Researcher: A tryptophan on a strand marks this site, alongside a helix bearing tyrosine and arginine and a loop with consecutive prolines. The target is a PadR N-terminal domain-containing transcription regulator from Chloroflexota.

Target sequence: MPRHKRGWSIEGGHRREKRRTPLTVALVEPALLFLINKKERHGYALITALKELGITSIHPSVVYRTLRHMEALGWIDSEWDTENVQGPPRKVFKLSEQGKAAHQTWQEELAKAQKSIHILLEPASEK

Starting minibinder: DSAMVERFEKLISEIDYLAGLFDAVKSAMSEEERREVDRLFDEIMRLVAEIKRLLESGGSEREIRRLFIELNEALSRASKLVYRARARA

Predicted starting complex, target first:
């Protein structure tokens, strides 16, 4: 049985959930930028590649919503790949120049997060 | 209308996901099922192109809504076949 609204409704709809942004969900955008920067990819292939990076349990709707947001920001472009004459065309996502800049910014933020995570995993210390 | 454009973009995402899933589950489908899904995707892509053209040209809202109905029907038919095949896989 599909639970599409249940997957994040969340709560029976009553709580403004502090769990709506788990760590894995927060990594979806930078992971998508990373993957598309490596090469152009179809949307379904991006979902598979996220799992291979260890970003699992992400519903396809979250991935596609993130892609639409990145496209609205001008970070990626999409076009239908029509080379396959015997199957449905698939959307190919490409990184724009603005997207390359966003990818670089995310790399810097991830490096900061890595340092913070290291501190959080060790006993507290001064500065 | 920004709401209509937003609905269209969500449908595009659903279509793209279904196309990828179709490729992933083709081996669990009969030749007849594969041909029917191929036919439905041809119709879907025609409808997508027409809706896009009307949205870009400021075309009739009534005609765009009619095309959305046709698109949702074709997508529903294709989805049933593809998700059944996924259940077998």
């Amino acid at each position: 049985m599909p639970r599409h609204k249940r997957g994040w409704s969340i709560e029976g709809g009553h709580r403004r959930e502090k769990r709506r942004t788990p760590l894995t969900v927060a990594l979806v955008e930078p992971a998508l930028l990373f993957l598309i920067n490596k090469k152009e990819r179809h949307g379904y292939a991006l979902i598979t590649a996220l799992k291979e990076l260890g970003i699992t349990s992400i519903h396809p709707s979250v991935v596609y919503r993130t892609l639409r947001h990145m496209e609205a920001l001008g970070w990626i472009d999409s076009e239908w790949d029509t080379e396959n004459v015997q199957g449905p065309p698939r959307k190919v996502f490409k990184l724009s120049e603005q997207g390359k800049a966003a990818h670089q910014t995310w790399q810097e933020e991830l490096a900061k997060a890595q340092k913070s995570i290291h501190i959080l995993l060790e006993p507290a210390s001064e500065k | 209308d920004s709401a209509m454009v937003e609905r269209f973009e969500k449908l595009i995402s659903e279509i793209d996901y279904l196309a990828g899933l179709f490729d992933a589950v083709k081996s669990a489908m009969s030749e007849e099922e594969r041909r029917e899904v191929d036919r439905l995707f041809d119709e879907i892509m025609r409808l997508v192109a027409e809706i896009k053209r009307l949205l870009e040209s400021g075309g009739s809202e009534r005609e765009i809504r009619r095309l959305f109905i046709e698109l949702n029907e074709a997508l529903s038919r294709a989805s049933k076949l593809v998700y059944r095949a996924r259940a077998r896989a």

How do they meet?

Modeller: Mostly through binder helix 1, which lies against the target's W80, K91, Y64 and Y44, while helix 2 reaches its P88 and P89. The structures and binding effects are all model predictions, so experiments might show something different.

Researcher: What does D16Q/Y17M do in helix 1?

Modeller: The predicted effect is strongly negative. Binder D16 hydrogen-bonds to target Y64 and the K91 backbone, while binder Y17 rests against target Y44, I47, P60 and Y64. With the charge and the ring gone, no reliable pose emerges, and the blame cannot be divided.

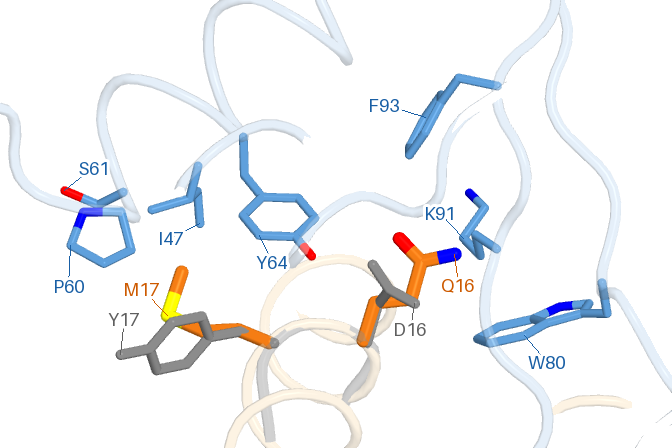
D16Q/Y17M laid onto the earlier pose, with old side chains gray, new ones orange, and target residues including Y64 and K91 blue. These views use one predicted model apiece and draw its polar contacts as dashes; only those that persist from model to model count as bonds in the text.

Researcher: And D16E/G20A?

Modeller: It is expected to hurt badly. Glutamate keeps the charge but reaches farther, and alanine adds a methyl where binder G20 grazes target Y44 and R90. Either might crowd the interface, but the variant cannot be placed with confidence.

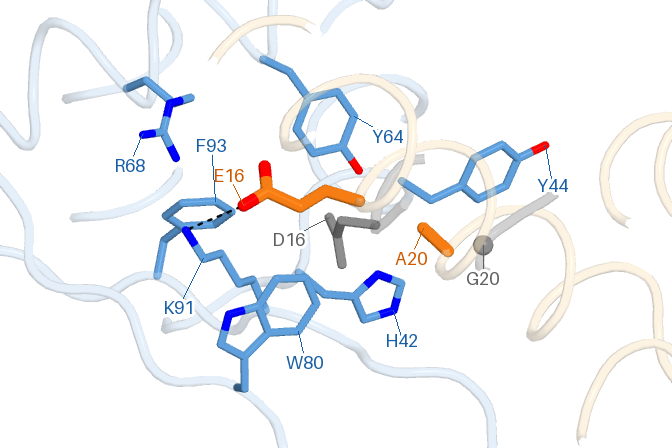
D16E/G20A near target Y44, Y64 and K91.

Researcher: What about D16L alone?

Modeller: This should be a much weaker binder, by prediction. Leucine branches like aspartate but cannot make its hydrogen bonds to target Y64 and K91. The pose becomes uncertain, suggesting that those bonds help anchor it.

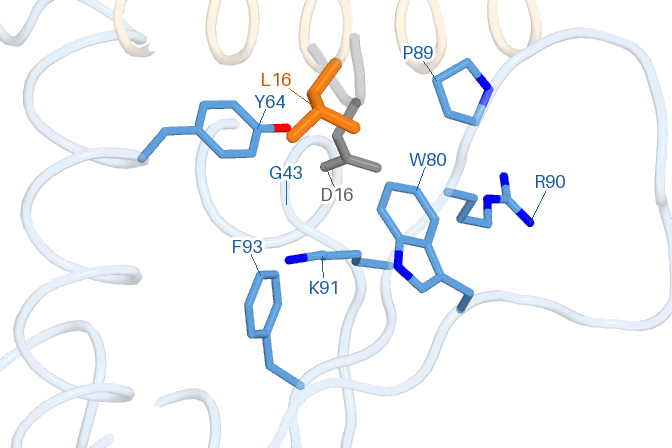
D16L amid target Y64, W80 and K91.

Researcher: How does I12L/F41M fare?

Modeller: It underperforms severely in silico. Binder L12 keeps target W80 but loses K91, while M41 in helix 2 still meets target P88. Binder E9 gains a salt bridge to K91, but D16 stops packing there, and A24 leaves target Y44. Poorer packing may outweigh the gains.

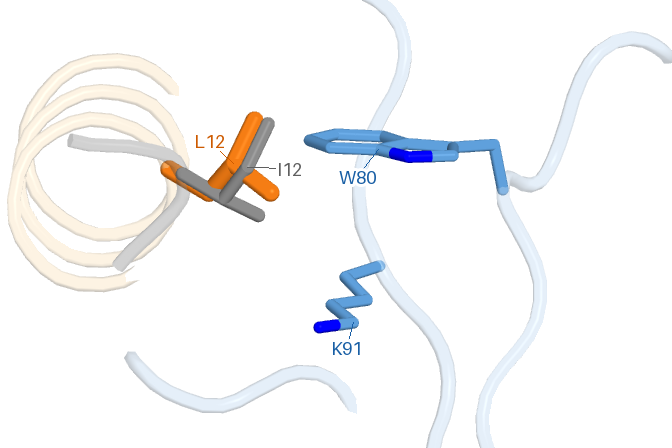
I12L beside target W80 and K91.

Researcher: What happens with S13F/M45V?

Modeller: The pair is predicted to diminish binding sharply. Binder S13 touches target Y64 and hydrogen-bonds to R68, and binder M45 spans target W80 and P89. A bulky ring and a shorter side chain could each disturb that fit, and no dependable pose remains.

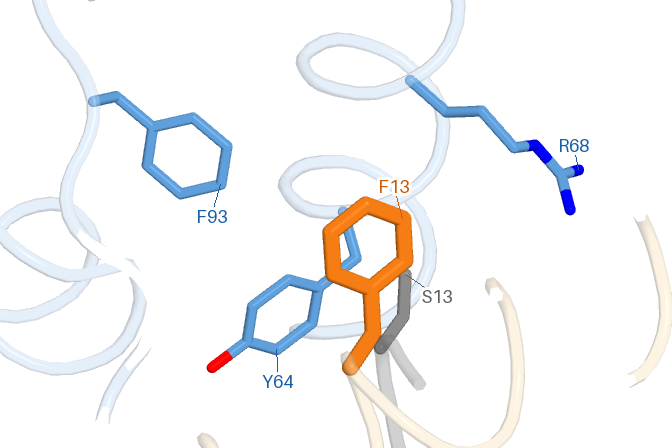
S13F near target Y64, R68 and F93.

Researcher: And S13Y/A24F?

Modeller: A large negative effect is predicted. Both replacements put rings where small binder residues sit against target tyrosines, S13 on Y64 and A24 on Y44. Crowding is plausible, though the new arrangement is too uncertain to tell.

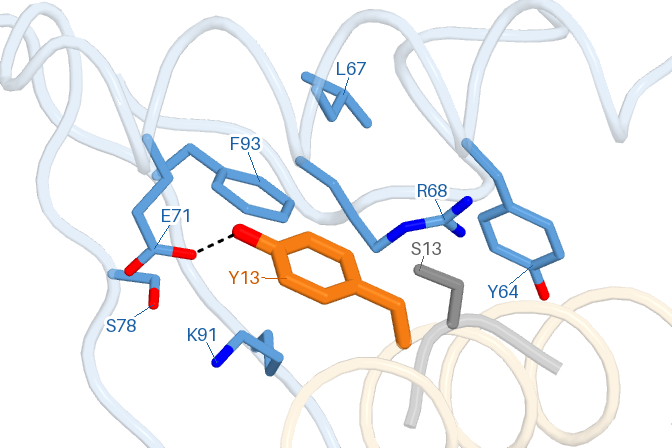
S13Y among target Y64, L67, R68 and E71.

Researcher: What comes of I12K/Y17E?

Modeller: Predicted binding is essentially unchanged, so the starting design stays. The binder sits differently: K12 has no lasting target contact, and E17 trades the tyrosine's packing for a salt bridge with target R65. The new arrangement may compensate for what is lost.

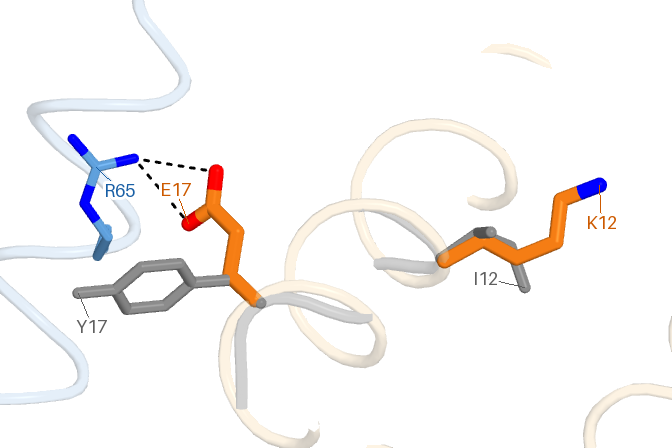
I12K/Y17E with target R65, the old binder laid onto the new pose.

Researcher: How about A24I/F41L?

Modeller: It is expected to hurt. Binder I24 and L41 retain their target partners, Y44 and P88, but the pose moves. Despite new polar contacts elsewhere, binder D16 loses its bond to the target's K91 backbone and D23 its salt bridge to target R90, which may explain the decline.

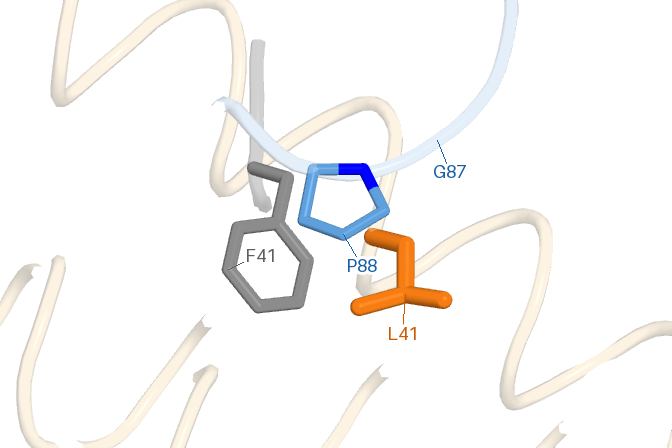
F41L beside target G87 and P88.

Researcher: And the trial with I12V/Y17L?

Modeller: It underperforms by a wide margin in silico. Binder V12 still touches target W80 and K91, and L17 keeps target Y44, P60 and Y64, losing only I47. Smaller side chains may fill the space less well, but the contacts hardly explain so large a drop.

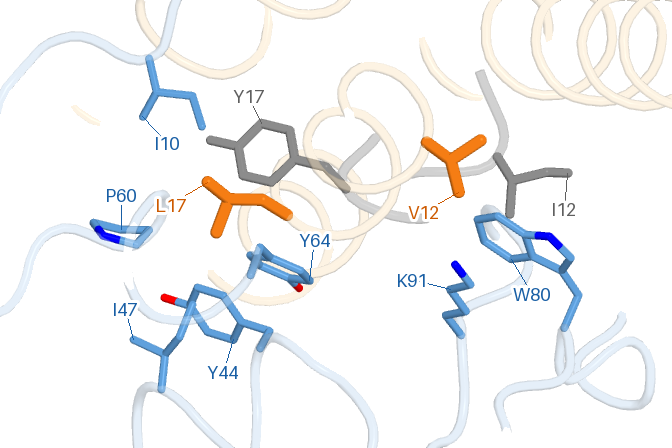
I12V/Y17L with target Y44, I47, Y64 and W80.

Researcher: What does L21Y do?

Modeller: It is predicted to diminish binding. Both side chains lie against target Y44, and binder D16 even gains a hydrogen bond to the target's G43 backbone. The contacts leave this result unexplained.

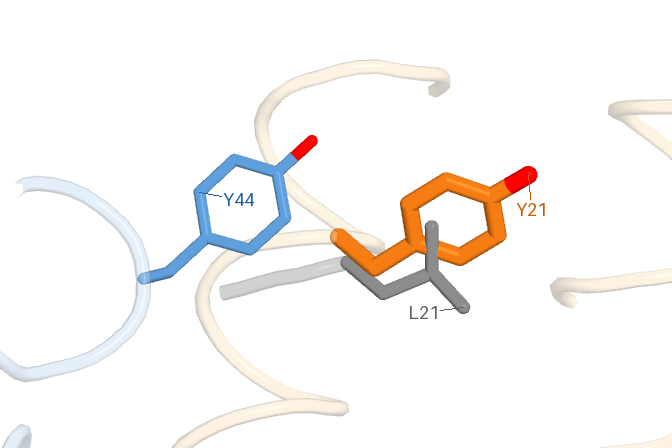
L21Y next to target Y44.

Researcher: What about D16P?

Modeller: The predicted effect is heavily negative. Proline cannot supply aspartate's bonds to target Y64 and K91, and it may also bend helix 1. No trustworthy pose appears.

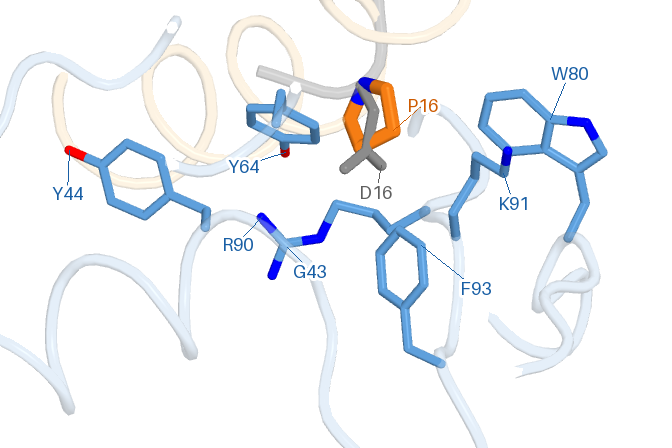
D16P laid onto the earlier pose, near target Y64, W80 and K91.

Researcher: And D16M?

Modeller: It is expected to be a far weaker binder. Methionine suits a helix, yet it too leaves the placement unresolved. That points to aspartate's lost polar contacts as the shared problem in this arrangement.

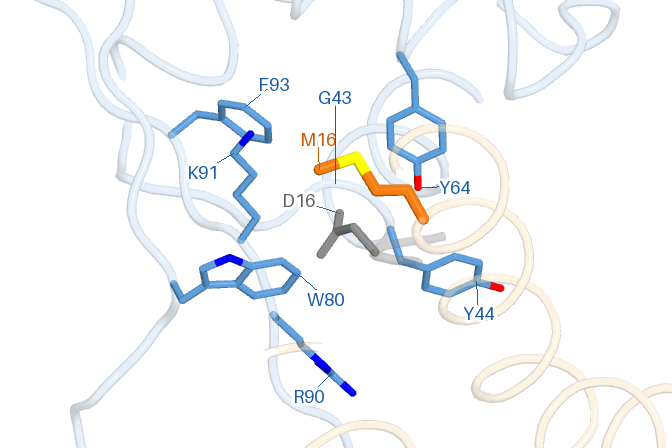
D16M among target Y44, Y64 and K91.

Researcher: How does M45F/E61P fare?

Modeller: It is expected to help, and becomes the best design so far. Binder F45 keeps methionine's target partners, W80 and P89, whose rings may suit an aromatic neighbour. Position 61 in helix 3 has no stable target contact before or after, while binder K26 gains a hydrogen bond to the target's Q86 backbone. Neither replacement can be credited alone.

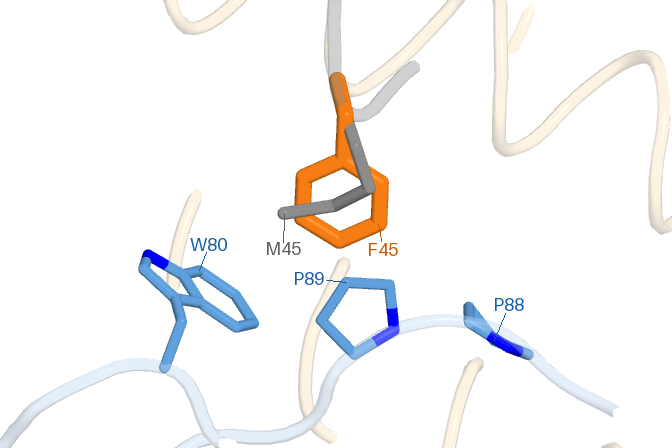
M45F beside target W80, P88 and P89.

Researcher: What does S13N do on that background?

Modeller: It is predicted to diminish binding greatly. Asparagine still touches target Y64 but lacks serine's hydrogen bond to R68. The binder slides, and its D16 no longer rests on target W80 and K91. These losses seem to go largely uncompensated.

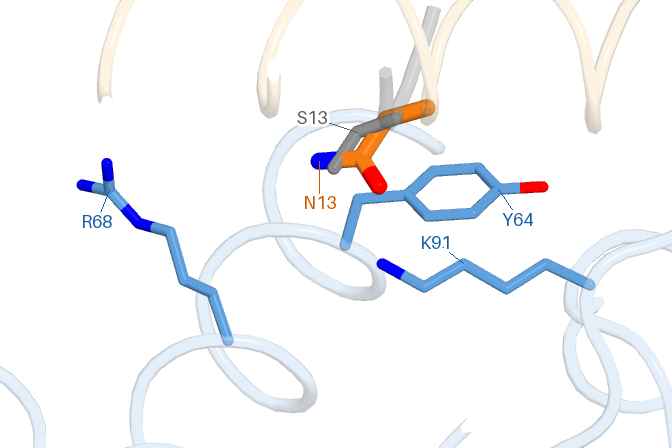
S13N near target Y64, R68 and K91.

Researcher: And K10E/S13D?

Modeller: It outperforms the best design so far in silico, and both replacements are kept. Binder K10 only brushes target R68, whereas E10 lies against target P60 and Y64. As the pose shifts, binder residue 13 leaves target Y64 and R68 for S61, and I12 loses target K91. Added negative charge may suit this arginine-rich surface, though neither new residue forms a salt bridge.

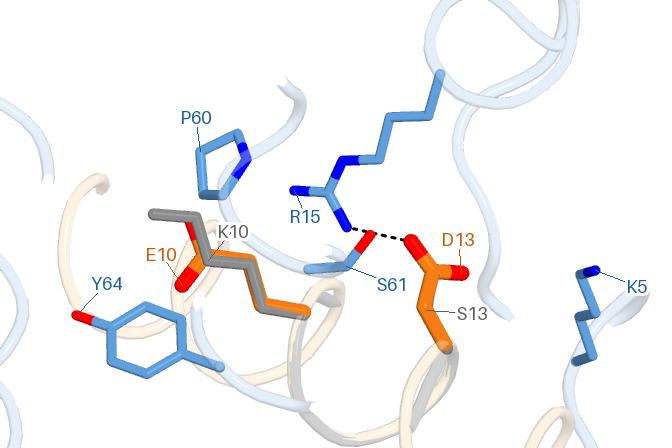
K10E/S13D with target P60, S61 and Y64, the old binder laid onto the new pose.

Researcher: What about N72D in helix 3?

Modeller: It is predicted to boost binding and is carried forward. By now binder N72 hydrogen-bonds to target R68 and touches W80. With another shift in pose, aspartate keeps W80, bonds to R68 through its own backbone, and forms salt bridges with target R68 and K91. A negative charge of similar shape between two basic residues probably accounts for the gain.

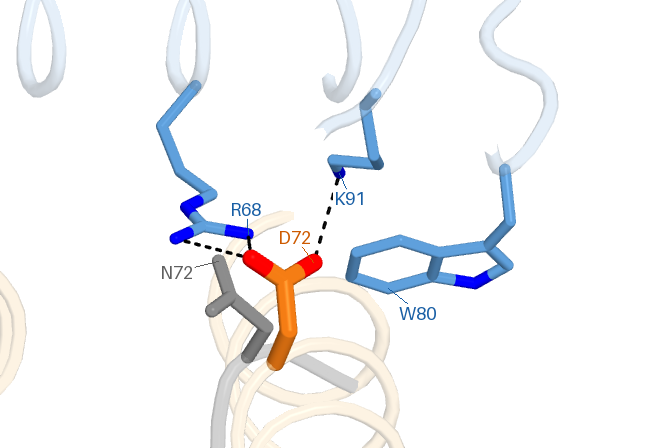
N72D with target R68, W80 and K91.

Researcher: How does D16F/F22I do?

Modeller: The predicted effect is neutral, and the pair is not kept. Binder D16 now merely skims target H4 and K5, and F16 makes no lasting contact, nor does either residue at binder position 22. Position 16 apparently tolerates change once it no longer anchors the interface.

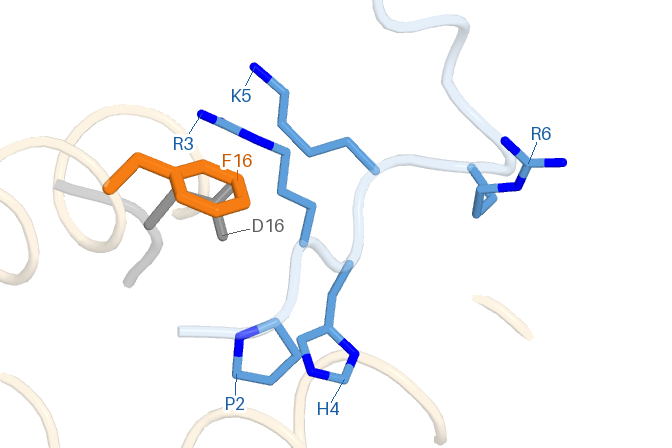
D16F near target R3, H4 and K5.

Researcher: Which design comes out best overall?

Modeller: The one carrying K10E/S13D/M45F/E61P/N72D. It is expected to be a much stronger binder than the start, and its interface is modelled with confidence.

Final sequence: DSAMVERFEELIDEIDYLAGLFDAVKSAMSEEERREVDRLFDEIFRLVAEIKRLLESGGSPREIRRLFIELDEALSRASKLVYRARARA

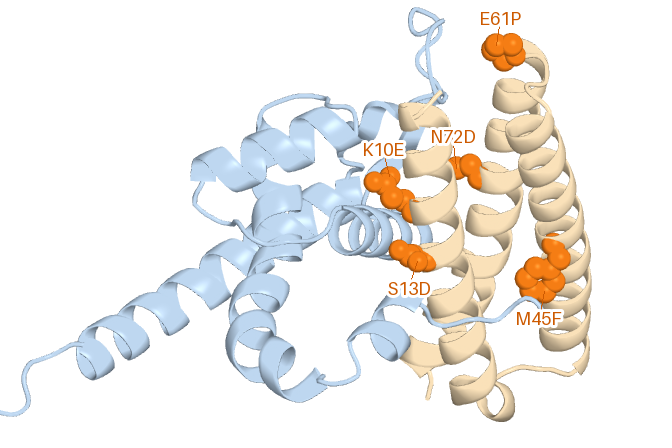
The whole final complex, with the target pale blue, the binder pale orange, and side chains that differ from the start as orange spheres.

Researcher: So what does this target want from a binder?

Modeller: The predictions favor acidic side chains facing its basic residues, surrounded by packing from helices 1 and 3. The clearest case is aspartate at binder position 72, against target W80 and paired with R68 and K91. In helix 1, E14 also pairs with target R68, and E10 and D13 are favored together beside target P60, S61 and Y64.

Other preferences rest on the modelled contacts alone. Hydrophobic binder residues A3, M4, F68 and I69 cover the target's P88 and P89 loop. Binder Y17 lies on target R65, and Y83 on target H69 and A72. Polar E73 and S76 hydrogen-bond to the target, the first to W80 and the second to R68 and E71.

What to avoid depends on the pose. In the starting arrangement, the predictions disfavor replacing binder D16, putting tyrosine at 21, and the pairs that put rings at 13 or swap hydrophobic residues at 12, 17, 24 and 41. Asparagine at 13 also fares poorly. Once the binder shifts, D16 and F45 fall outside the main interface, so a position's predicted needs should be judged by what it currently touches.